Antibody recognition of an Erysipelotrichales post-transcriptional regulator

A phenylalanine projects from a helix of this post-transcriptional regulator from Erysipelotrichales, one turn from a lysine. The starting antibody Fv surrounds it with aromatic rings and also reaches a neighboring loop. All structures and binding outcomes here are computed, and none is measured.

Target sequence: MYSINRLPKDIHFLIHSKAFEFGNEGIQKIDAQDIKDYLYNVTWKNKSELEYCDIIDDIMSLSFSVVFDYLKTKVIIEAKNKNISDFNDLIFK

Starting Fv: VH: EVQLQQSGPELVKPGASVKMSCKASGYDFTLFDLHWVKQKPGQGLEWIGFIFELLGFYKYNEKFKGKATLTSDKSSSTAYMELSSLTSKDSAVYYCARELLFFFPLAYWGQGTTLTVSS VL: DVLMTQTPLSLPVSLGDQASISCRSSQSLLYPGGQTGFEWYLQKPGQSPKLLIYKGSIRLSGVPDRFSGSGSGTDFTLKISRVEAEDLGVYYCFQTLHFPLTFGGGTKLEIK

A model of the two together, with the target as the first chain:
Amino acid sequence: MYSINRLPKDIHFLIHSKAFEFGNEGIQKIDAQDIKDYLYNVTWKNKSELEYCDIIDDIMSLSFSVVFDYLKTKVIIEAKNKNISDFNDLIFK
Amino acid sequence: EVQLQQSGPELVKPGASVKMSCKASGYDFTLFDLHWVKQKPGQGLEWIGFIFELLGFYKYNEKFKGKATLTSDKSSSTAYMELSSLTSKDSAVYYCARELLFFFPLAYWGQGTTLTVSS
Amino acid sequence: DVLMTQTPLSLPVSLGDQASISCRSSQSLLYPGGQTGFEWYLQKPGQSPKLLIYKGSIRLSGVPDRFSGSGSGTDFTLKISRVEAEDLGVYYCFQTLHFPLTFGGGTKLEIK
Repeated sequence: MYSINRLPKDIHFLIHSKAFEFGNEGIQKIDAQDIKDYLYNVTWKNKSELEYCDIIDDIMSLSFSVVFDYLKTKVIIEAKNKNISDFNDLIFK
Repeated sequence: EVQLQQSGPELVKPGASVKMSCKASGYDFTLFDLHWVKQKPGQGLEWIGFIFELLGFYKYNEKFKGKATLTSDKSSSTAYMELSSLTSKDSAVYYCARELLFFFPLAYWGQGTTLTVSS
Repeated sequence: DVLMTQTPLSLPVSLGDQASISCRSSQSLLYPGGQTGFEWYLQKPGQSPKLLIYKGSIRLSGVPDRFSGSGSGTDFTLKISRVEAEDLGVYYCFQTLHFPLTFGGGTKLEIK
């Protein structure tokens, strides 16, 4: 069991590699912090410890479209001064 | 009411470039992805890419990198696609489409712009 | 790229028939949380494509309930319980989970 509050360095590297895989053509791209933000607020919400293989699976199963929709939701909510919890269940379940 | 109005048909010679437009109305242009889709005559649909204006974000299908350039003008709520180094393979109808909100369903479509590249 | 394979390529029907159209993806379109990045579109002659079904099974508002979508991570089916003349055209499946986003090749629903 690993605490998600203190991830090993090889997991941080995997998150960075996932961000590089997502690459983009625009002015702004998804980075490792964006992926961490999704993982902690959606995938690992209400979790404190996971098996190492589950952590890897959660990172490797991410798709660009899912992470991008999350980031877009946050930006829209912030722009309109709305609570993000109003949207999470509709978008990410 | 959400509307996407595309520019008129284009007839161009090989080697030229063309820039077509998609004018959006009835919503905040900056808050939704705007996608571009190609349809060759009598053939299926091919996704080109999208723009999300609020973040200045663009994503291209690798197949269209170097061929298509997506831009936009926030002040006129207009998206543009420029196609370069045109060949007969670029002859198609090109659609712009807006996503519904969060799941990339393309709920709103422009009427299409027909591009004919003739030698 | 995710390959979307539609069958049949052409589906001749009589008005009032049931119709069934299949789409198979080369990769799973199911992600954590149970949502499916899968859609059905109808393109009538001379018109732009129109969204019918998203998330595999959810009808867009205004789409008749004779249309139903079902499926699992790689295999999806669109059923039309009673074909009407306005249902004729080409049906496309579309996946939105993996870049590049990809369409199926189309299924033409036409009168016998």

The phenylalanine is F68 and the lysine K72. Antibody residues are marked HC (heavy chain) or LC (light chain) and numbered sequentially along each chain; unmarked residues belong to the target. Each variant is built on and compared with the reference, the best design so far.

Variant 1. HC F50->V shrinks a CDR-H2 ring lying against F68, and HC F102->W enlarges a CDR-H3 ring touching T73 and I91. Predicted binding is weaker, and the starting design remains the reference. The complex cannot be placed reliably, so lost cover over F68 and crowding by tryptophan are only possibilities.

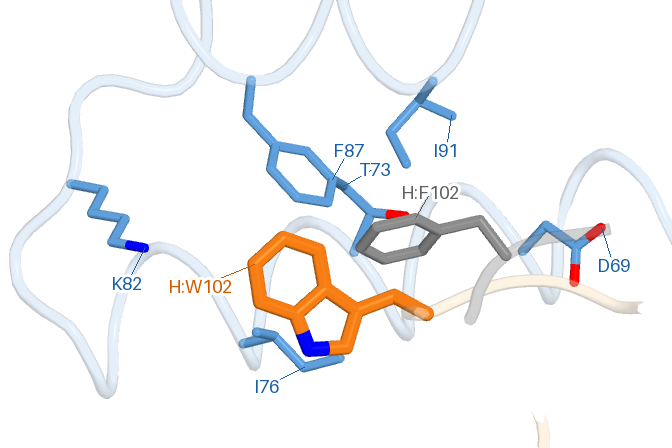
HC F102->W beside target D69, T73, I76 and I91, with the old side chain gray, the new one orange and target residues blue. Only one of the repeated predictions is pictured each time, with dashes for its possible hydrogen bonds; only those that persist from model to model count as bonds in the text.

Variant 2. HC F52->L replaces a CDR-H2 ring resting on F68 and K72, while LC T96->G strips the side chain from a CDR-L3 residue whose backbone hydrogen-bonds to S65. The pair is predicted to diminish binding and is dropped. No dependable pose emerges. Leucine may cover less surface, or glycine may loosen the loop.

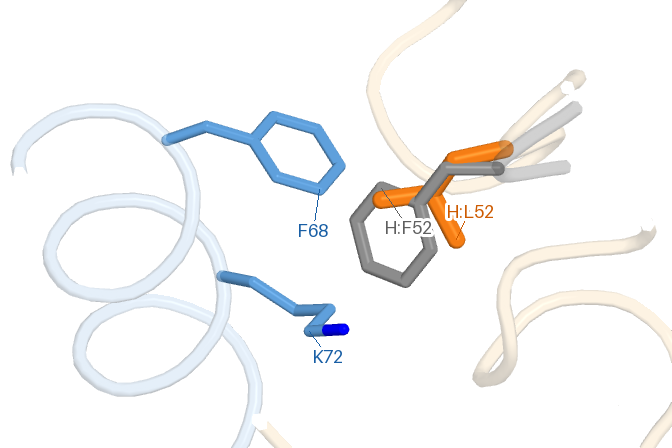
HC F52->L with target F68 and K72.

Variant 3. The same positions, facing F68 and K72 and bonding to S65, now receive HC F52->Y and LC T96->P. This variant is predicted to bind more weakly and is set aside, again with an uncertain binding mode. The added hydroxyl may fit poorly, or proline may distort the bonding backbone.

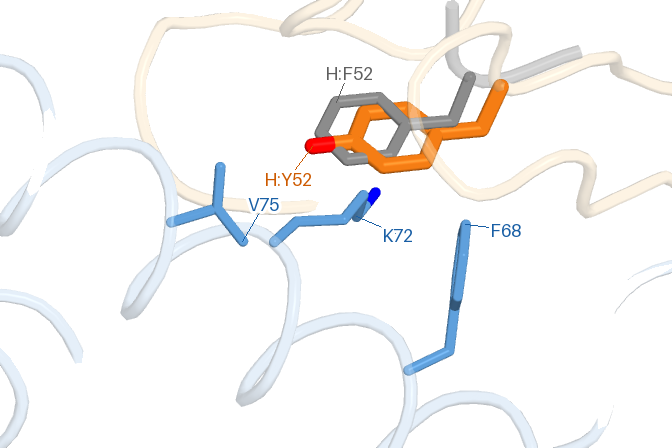
HC F52->Y with target F68, K72 and V75.

Variant 4. HC F57->L alters a CDR-H2 residue touching N24, Q28, F64 and F68, and HC F102->T removes the ring against T73 and I91. Predicted binding is stronger, and the variant becomes the reference. Leucine keeps F64 and F68, and threonine meets D69. HC F103 leaves I91, and HC K59 loses its bond to the G23 backbone. Smaller side chains may let the loops settle better, although the contacts do not explain the gain.

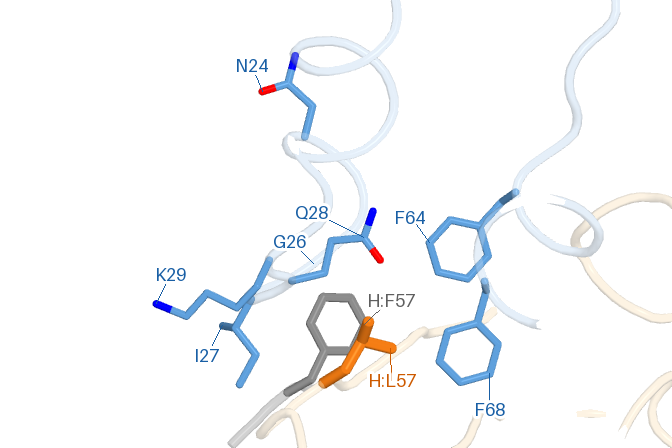
HC F57->L among target N24, Q28, F64 and F68.

Variant 5. HC L54->M changes a CDR-H2 contact with V75 and I76, and LC F99->M changes a CDR-L3 contact with F64 and S65. Together they are expected to help, and both enter the reference. The methionines keep V75 and F64 respectively, and HC L57 gains N24. Flexible, unbranched side chains may adapt well to these nonpolar patches.

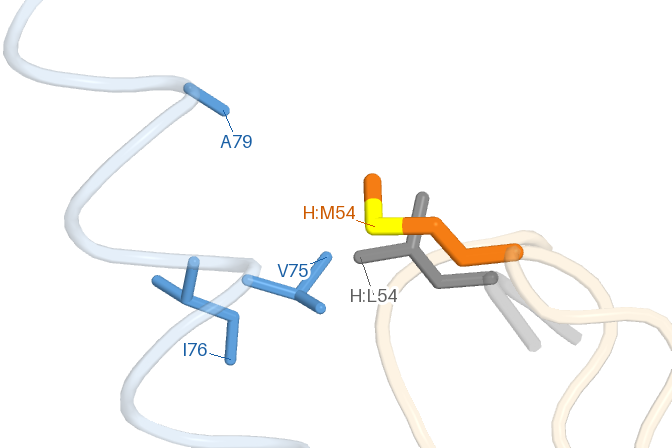
HC L54->M near target V75, I76 and A79.

Variant 6. HC K59->S shortens a CDR-H2 lysine that bonds to the F22 backbone and lies along N24 and F64. LC Y31->S removes a CDR-L1 ring that touches V66 and bonds to D69. Predicted binding is much weaker, so neither is kept. The pose is too uncertain to read, but serine is probably too short to do either job.

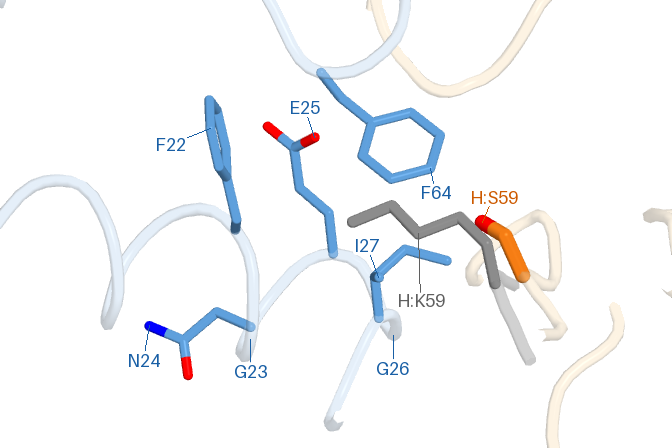
HC K59->S near target F22, G23, N24 and F64.

Variant 7. HC M54->L restores leucine against V75, and LC Y31->F removes the hydroxyl that bonds to D69 from the ring on V66. Predicted binding is essentially unchanged, and the reference stands. Leucine and HC F52 both reach I76, while the new phenylalanine holds V66 without the D69 bond. Unless the effects cancel, neither that hydroxyl nor this methionine is essential.

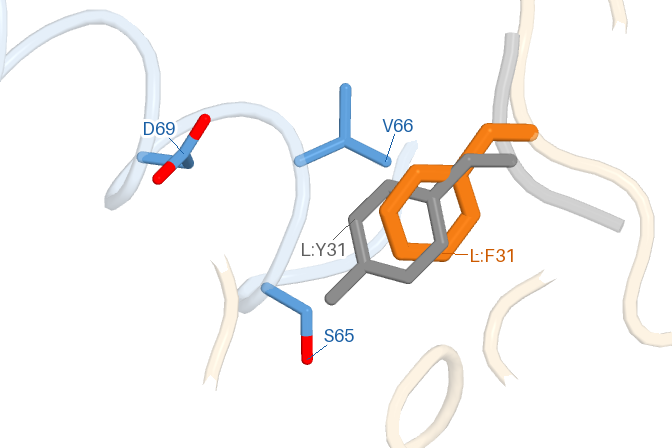
LC Y31->F with target S65, V66 and D69.

Variant 8. HC D33->Q replaces a CDR-H1 aspartate that touches F68 and forms a salt bridge with K72. HC F104->Y adds a hydroxyl to a CDR-H3 ring on S65 and F68. The combination is predicted to diminish binding sharply and is discarded. Glutamine keeps F68 but not K72, while tyrosine bonds to the S65 backbone and leaves F68. HC L55 also loses L71, and HC K59 loses N24. The new hydrogen bond may be poor compensation for disturbed nonpolar packing.

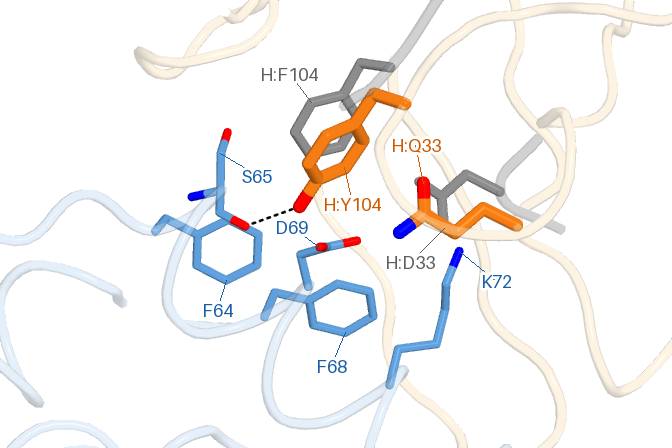
HC F104->Y and HC D33->Q around target S65, F68 and K72.

Variant 9. HC L31->K puts a charge on a CDR-H1 residue that grazes I76, and HC L57->V shortens the side chain on N24 and F68. The variant is predicted to bind far more weakly and is not retained. Lysine still only brushes I76, and valine keeps F68 alone. The backbone bonds from HC G56 to I27 and from HC Y58 to E25 disappear. Valine, branched close to the main chain, may upset this pairing, though the lysine could contribute.

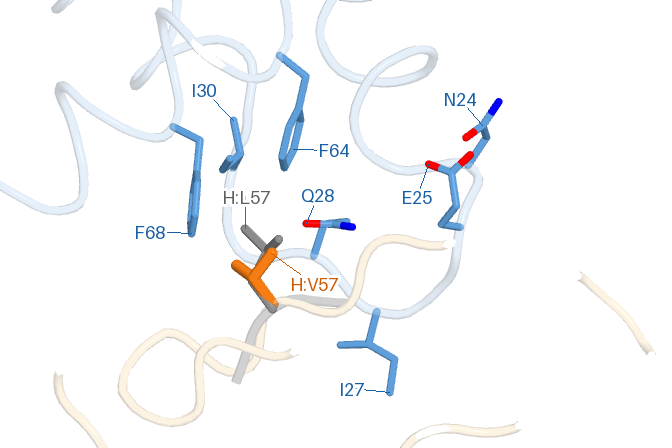
HC L57->V near target N24, E25, I27 and F68.

Variant 10. HC Y58->I changes a CDR-H2 residue that lies on E25 and G26 and pairs with the E25 backbone. HC F103->G removes the ring from a CDR-H3 residue whose backbone bonds to D69. Predicted binding stays about level, leaving the reference in place. All these contacts survive, and HC M54 gains I76. Both positions seem to work largely through their main chains.

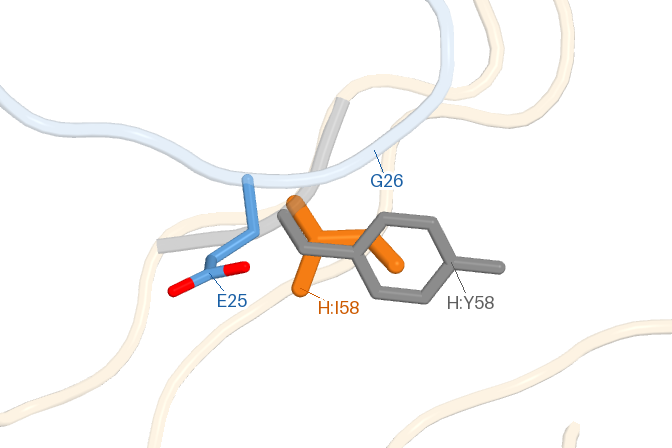
HC Y58->I beside target E25 and G26.

Variant 11. HC L57->V again shortens the contact with N24 and F68, now alongside HC F104->L at the ring on S65 and F68. The pair is expected to hurt greatly and is dropped. No trustworthy pose results, but trimming both neighbors of F68 may leave it poorly enclosed. Suspicion falls on the valine shared with variant 9, although it is never tested alone.

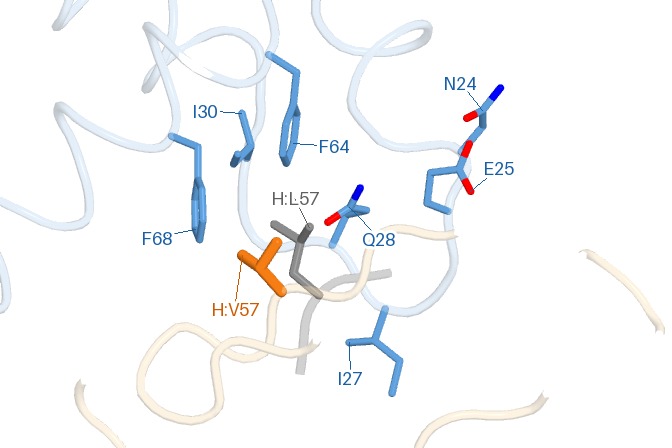
HC L57->V among target N24, Q28, F64 and F68.

Variant 12. HC D33->N neutralizes the aspartate that touches F68 and pairs with K72, and HC Y58->I returns at the contact with E25 and G26. This variant is predicted to bind more tightly and becomes the reference. Asparagine keeps F68 and hydrogen-bonds to K72, while isoleucine preserves the loop contacts. Variant 10 hints that asparagine matters more, without isolating it. A neutral amide may be easier to bury beside F68 than a carboxylate, and this one is shorter than the glutamine of variant 8.

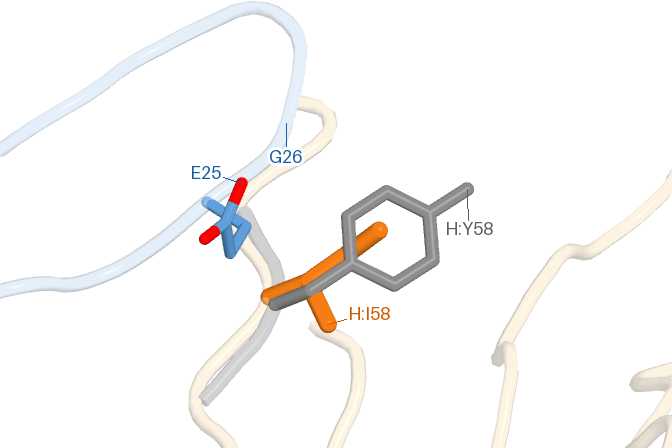
HC Y58->I against target E25 and G26.

Variant 13. HC F103->R brings a charge to the residue whose backbone bonds to D69, and LC L97->F enlarges a CDR-L3 residue whose backbone bonds to S63 and S65. Predicted binding is far weaker, and the reference is unchanged. Arginine loses the bond and only skims D69, L90 and I91. Phenylalanine rests on S63 and V66, keeping the S65 bond but losing the one to S63. Either side chain may push its backbone out of position.

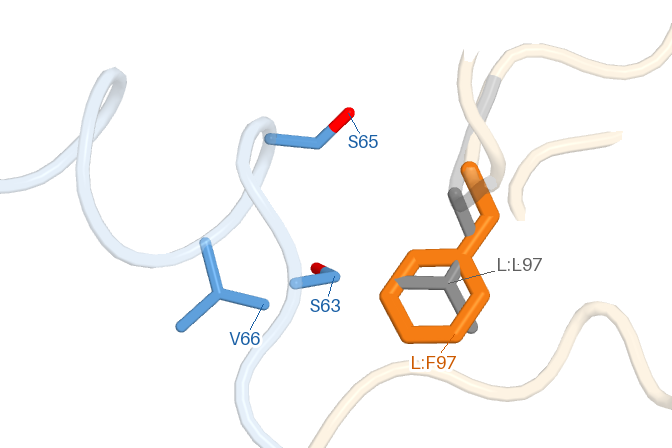
LC L97->F with target S63, S65 and V66.

Variant 14. In CDR-H3, HC E99->D shortens a glutamate salt-bridged to K72, and HC L101->P replaces a leucine that touches I91 and bonds to K72 through its backbone. The replacements are predicted to boost binding, and both join the reference. Aspartate scarcely reaches K72, and HC N33 loses its bond to that lysine. Proline keeps the backbone bond but leaves I91. The contacts do not account for the gain; proline may stiffen the loop in a suitable shape.

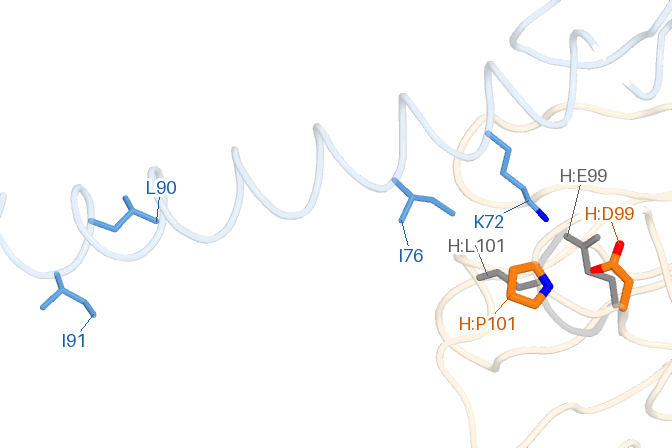
HC L101->P and HC E99->D near target K72, I76, L90 and I91.

Variant 15. LC Y31->H puts a smaller, more polar ring on V66, and LC M99->F restores phenylalanine against F64. The pair is expected to hurt and is not adopted. Histidine keeps V66, phenylalanine adds S65, and HC F103 gains S65 and V66. However, LC P32 leaves V66, and HC K65 loses a bond to the G23 backbone. Histidine may suit the nonpolar valine less well, or the restored ring may shift the interface.

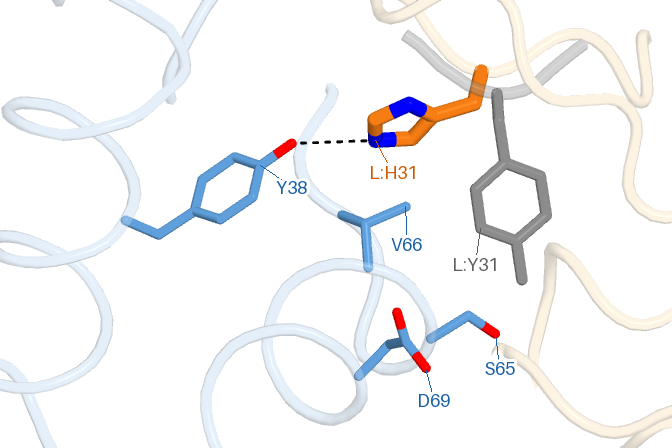
LC Y31->H near target Y38, S65, V66 and D69.

Variant 16. HC L31->F enlarges a contact with I76, and HC G56->K adds a side chain to a CDR-H2 residue paired with the I27 backbone. Predicted binding hardly moves, so the reference stays. Phenylalanine also reaches K80, lysine lies on I27 with the backbone bond intact, and HC F52 gains V75. These additions may be too peripheral to matter.

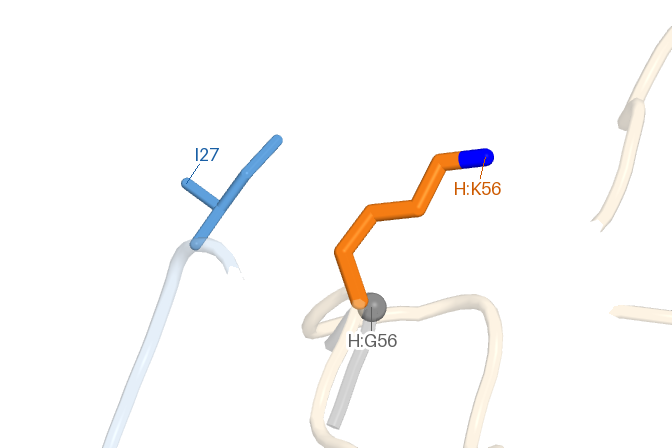
HC G56->K beside target I27.

Variant 17. HC L31->I changes the branching against I76, and HC I58->L does the same at E25 and G26. The variant is predicted to bind about as tightly as the reference, which is retained. Both residues keep their contacts, including the backbone bond to E25, suggesting that exact shape matters little here.

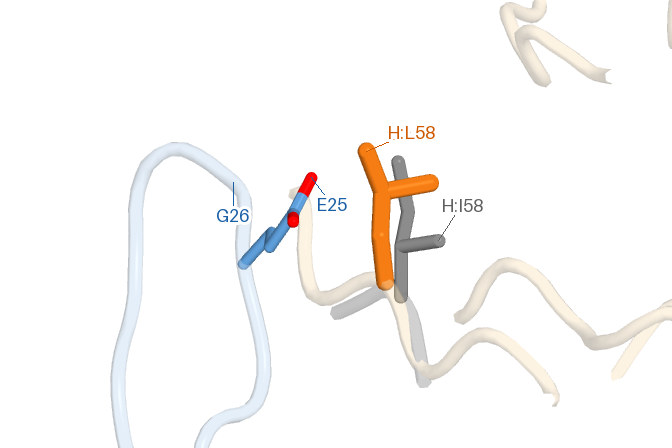
HC I58->L with target E25 and G26.

The best design overall is variant 14, which is predicted to bind far more tightly than the start and has a confidently modelled interface. It carries HC D33->N, HC L54->M, HC F57->L, HC Y58->I, HC E99->D, HC L101->P, HC F102->T and LC F99->M.

Final Fv: VH: EVQLQQSGPELVKPGASVKMSCKASGYDFTLFNLHWVKQKPGQGLEWIGFIFEMLGLIKYNEKFKGKATLTSDKSSSTAYMELSSLTSKDSAVYYCARDLPTFFPLAYWGQGTTLTVSS VL: DVLMTQTPLSLPVSLGDQASISCRSSQSLLYPGGQTGFEWYLQKPGQSPKLLIYKGSIRLSGVPDRFSGSGSGTDFTLKISRVEAEDLGVYYCFQTLHMPLTFGGGTKLEIK

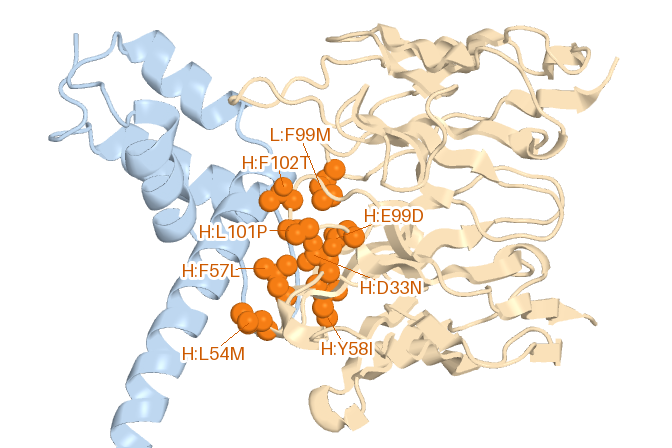
The whole final complex, with the target pale blue, the antibody pale orange and side chains that differ from the start as orange spheres.

The predictions favor a nonpolar enclosure for F68 and F64: phenylalanines at HC 50, HC 52 and HC 104, leucine at HC 57 and methionine at LC 99. They also favor methionine or leucine at HC 54 against V75 and I76, and tyrosine or phenylalanine at LC 31 against V66. Near K72, the preferred combination is asparagine at HC 33, aspartate at HC 99 and proline at HC 101, with a small threonine following at HC 102. No salt bridge to K72 appears necessary.

Backbone hydrogen bonds carry much of the remaining interface. CDR-H2 pairs with E25, I27 and Q28, CDR-H3 bonds to D69 and K72, and CDR-L3 bonds to S63 and S65. Long lysines at HC 59 and HC 65 reach the loop from F22 to E25. Side chains at HC 56 and HC 58 can vary while the pairing holds.

Because the replacements come in pairs, individual cautions are inferences. The predictions disfavor designs with valine at HC 57, with shrunken or hydroxylated phenylalanines around F68, with serines at HC 59 and LC 31, or with bulkier residues at HC 103 and LC 97.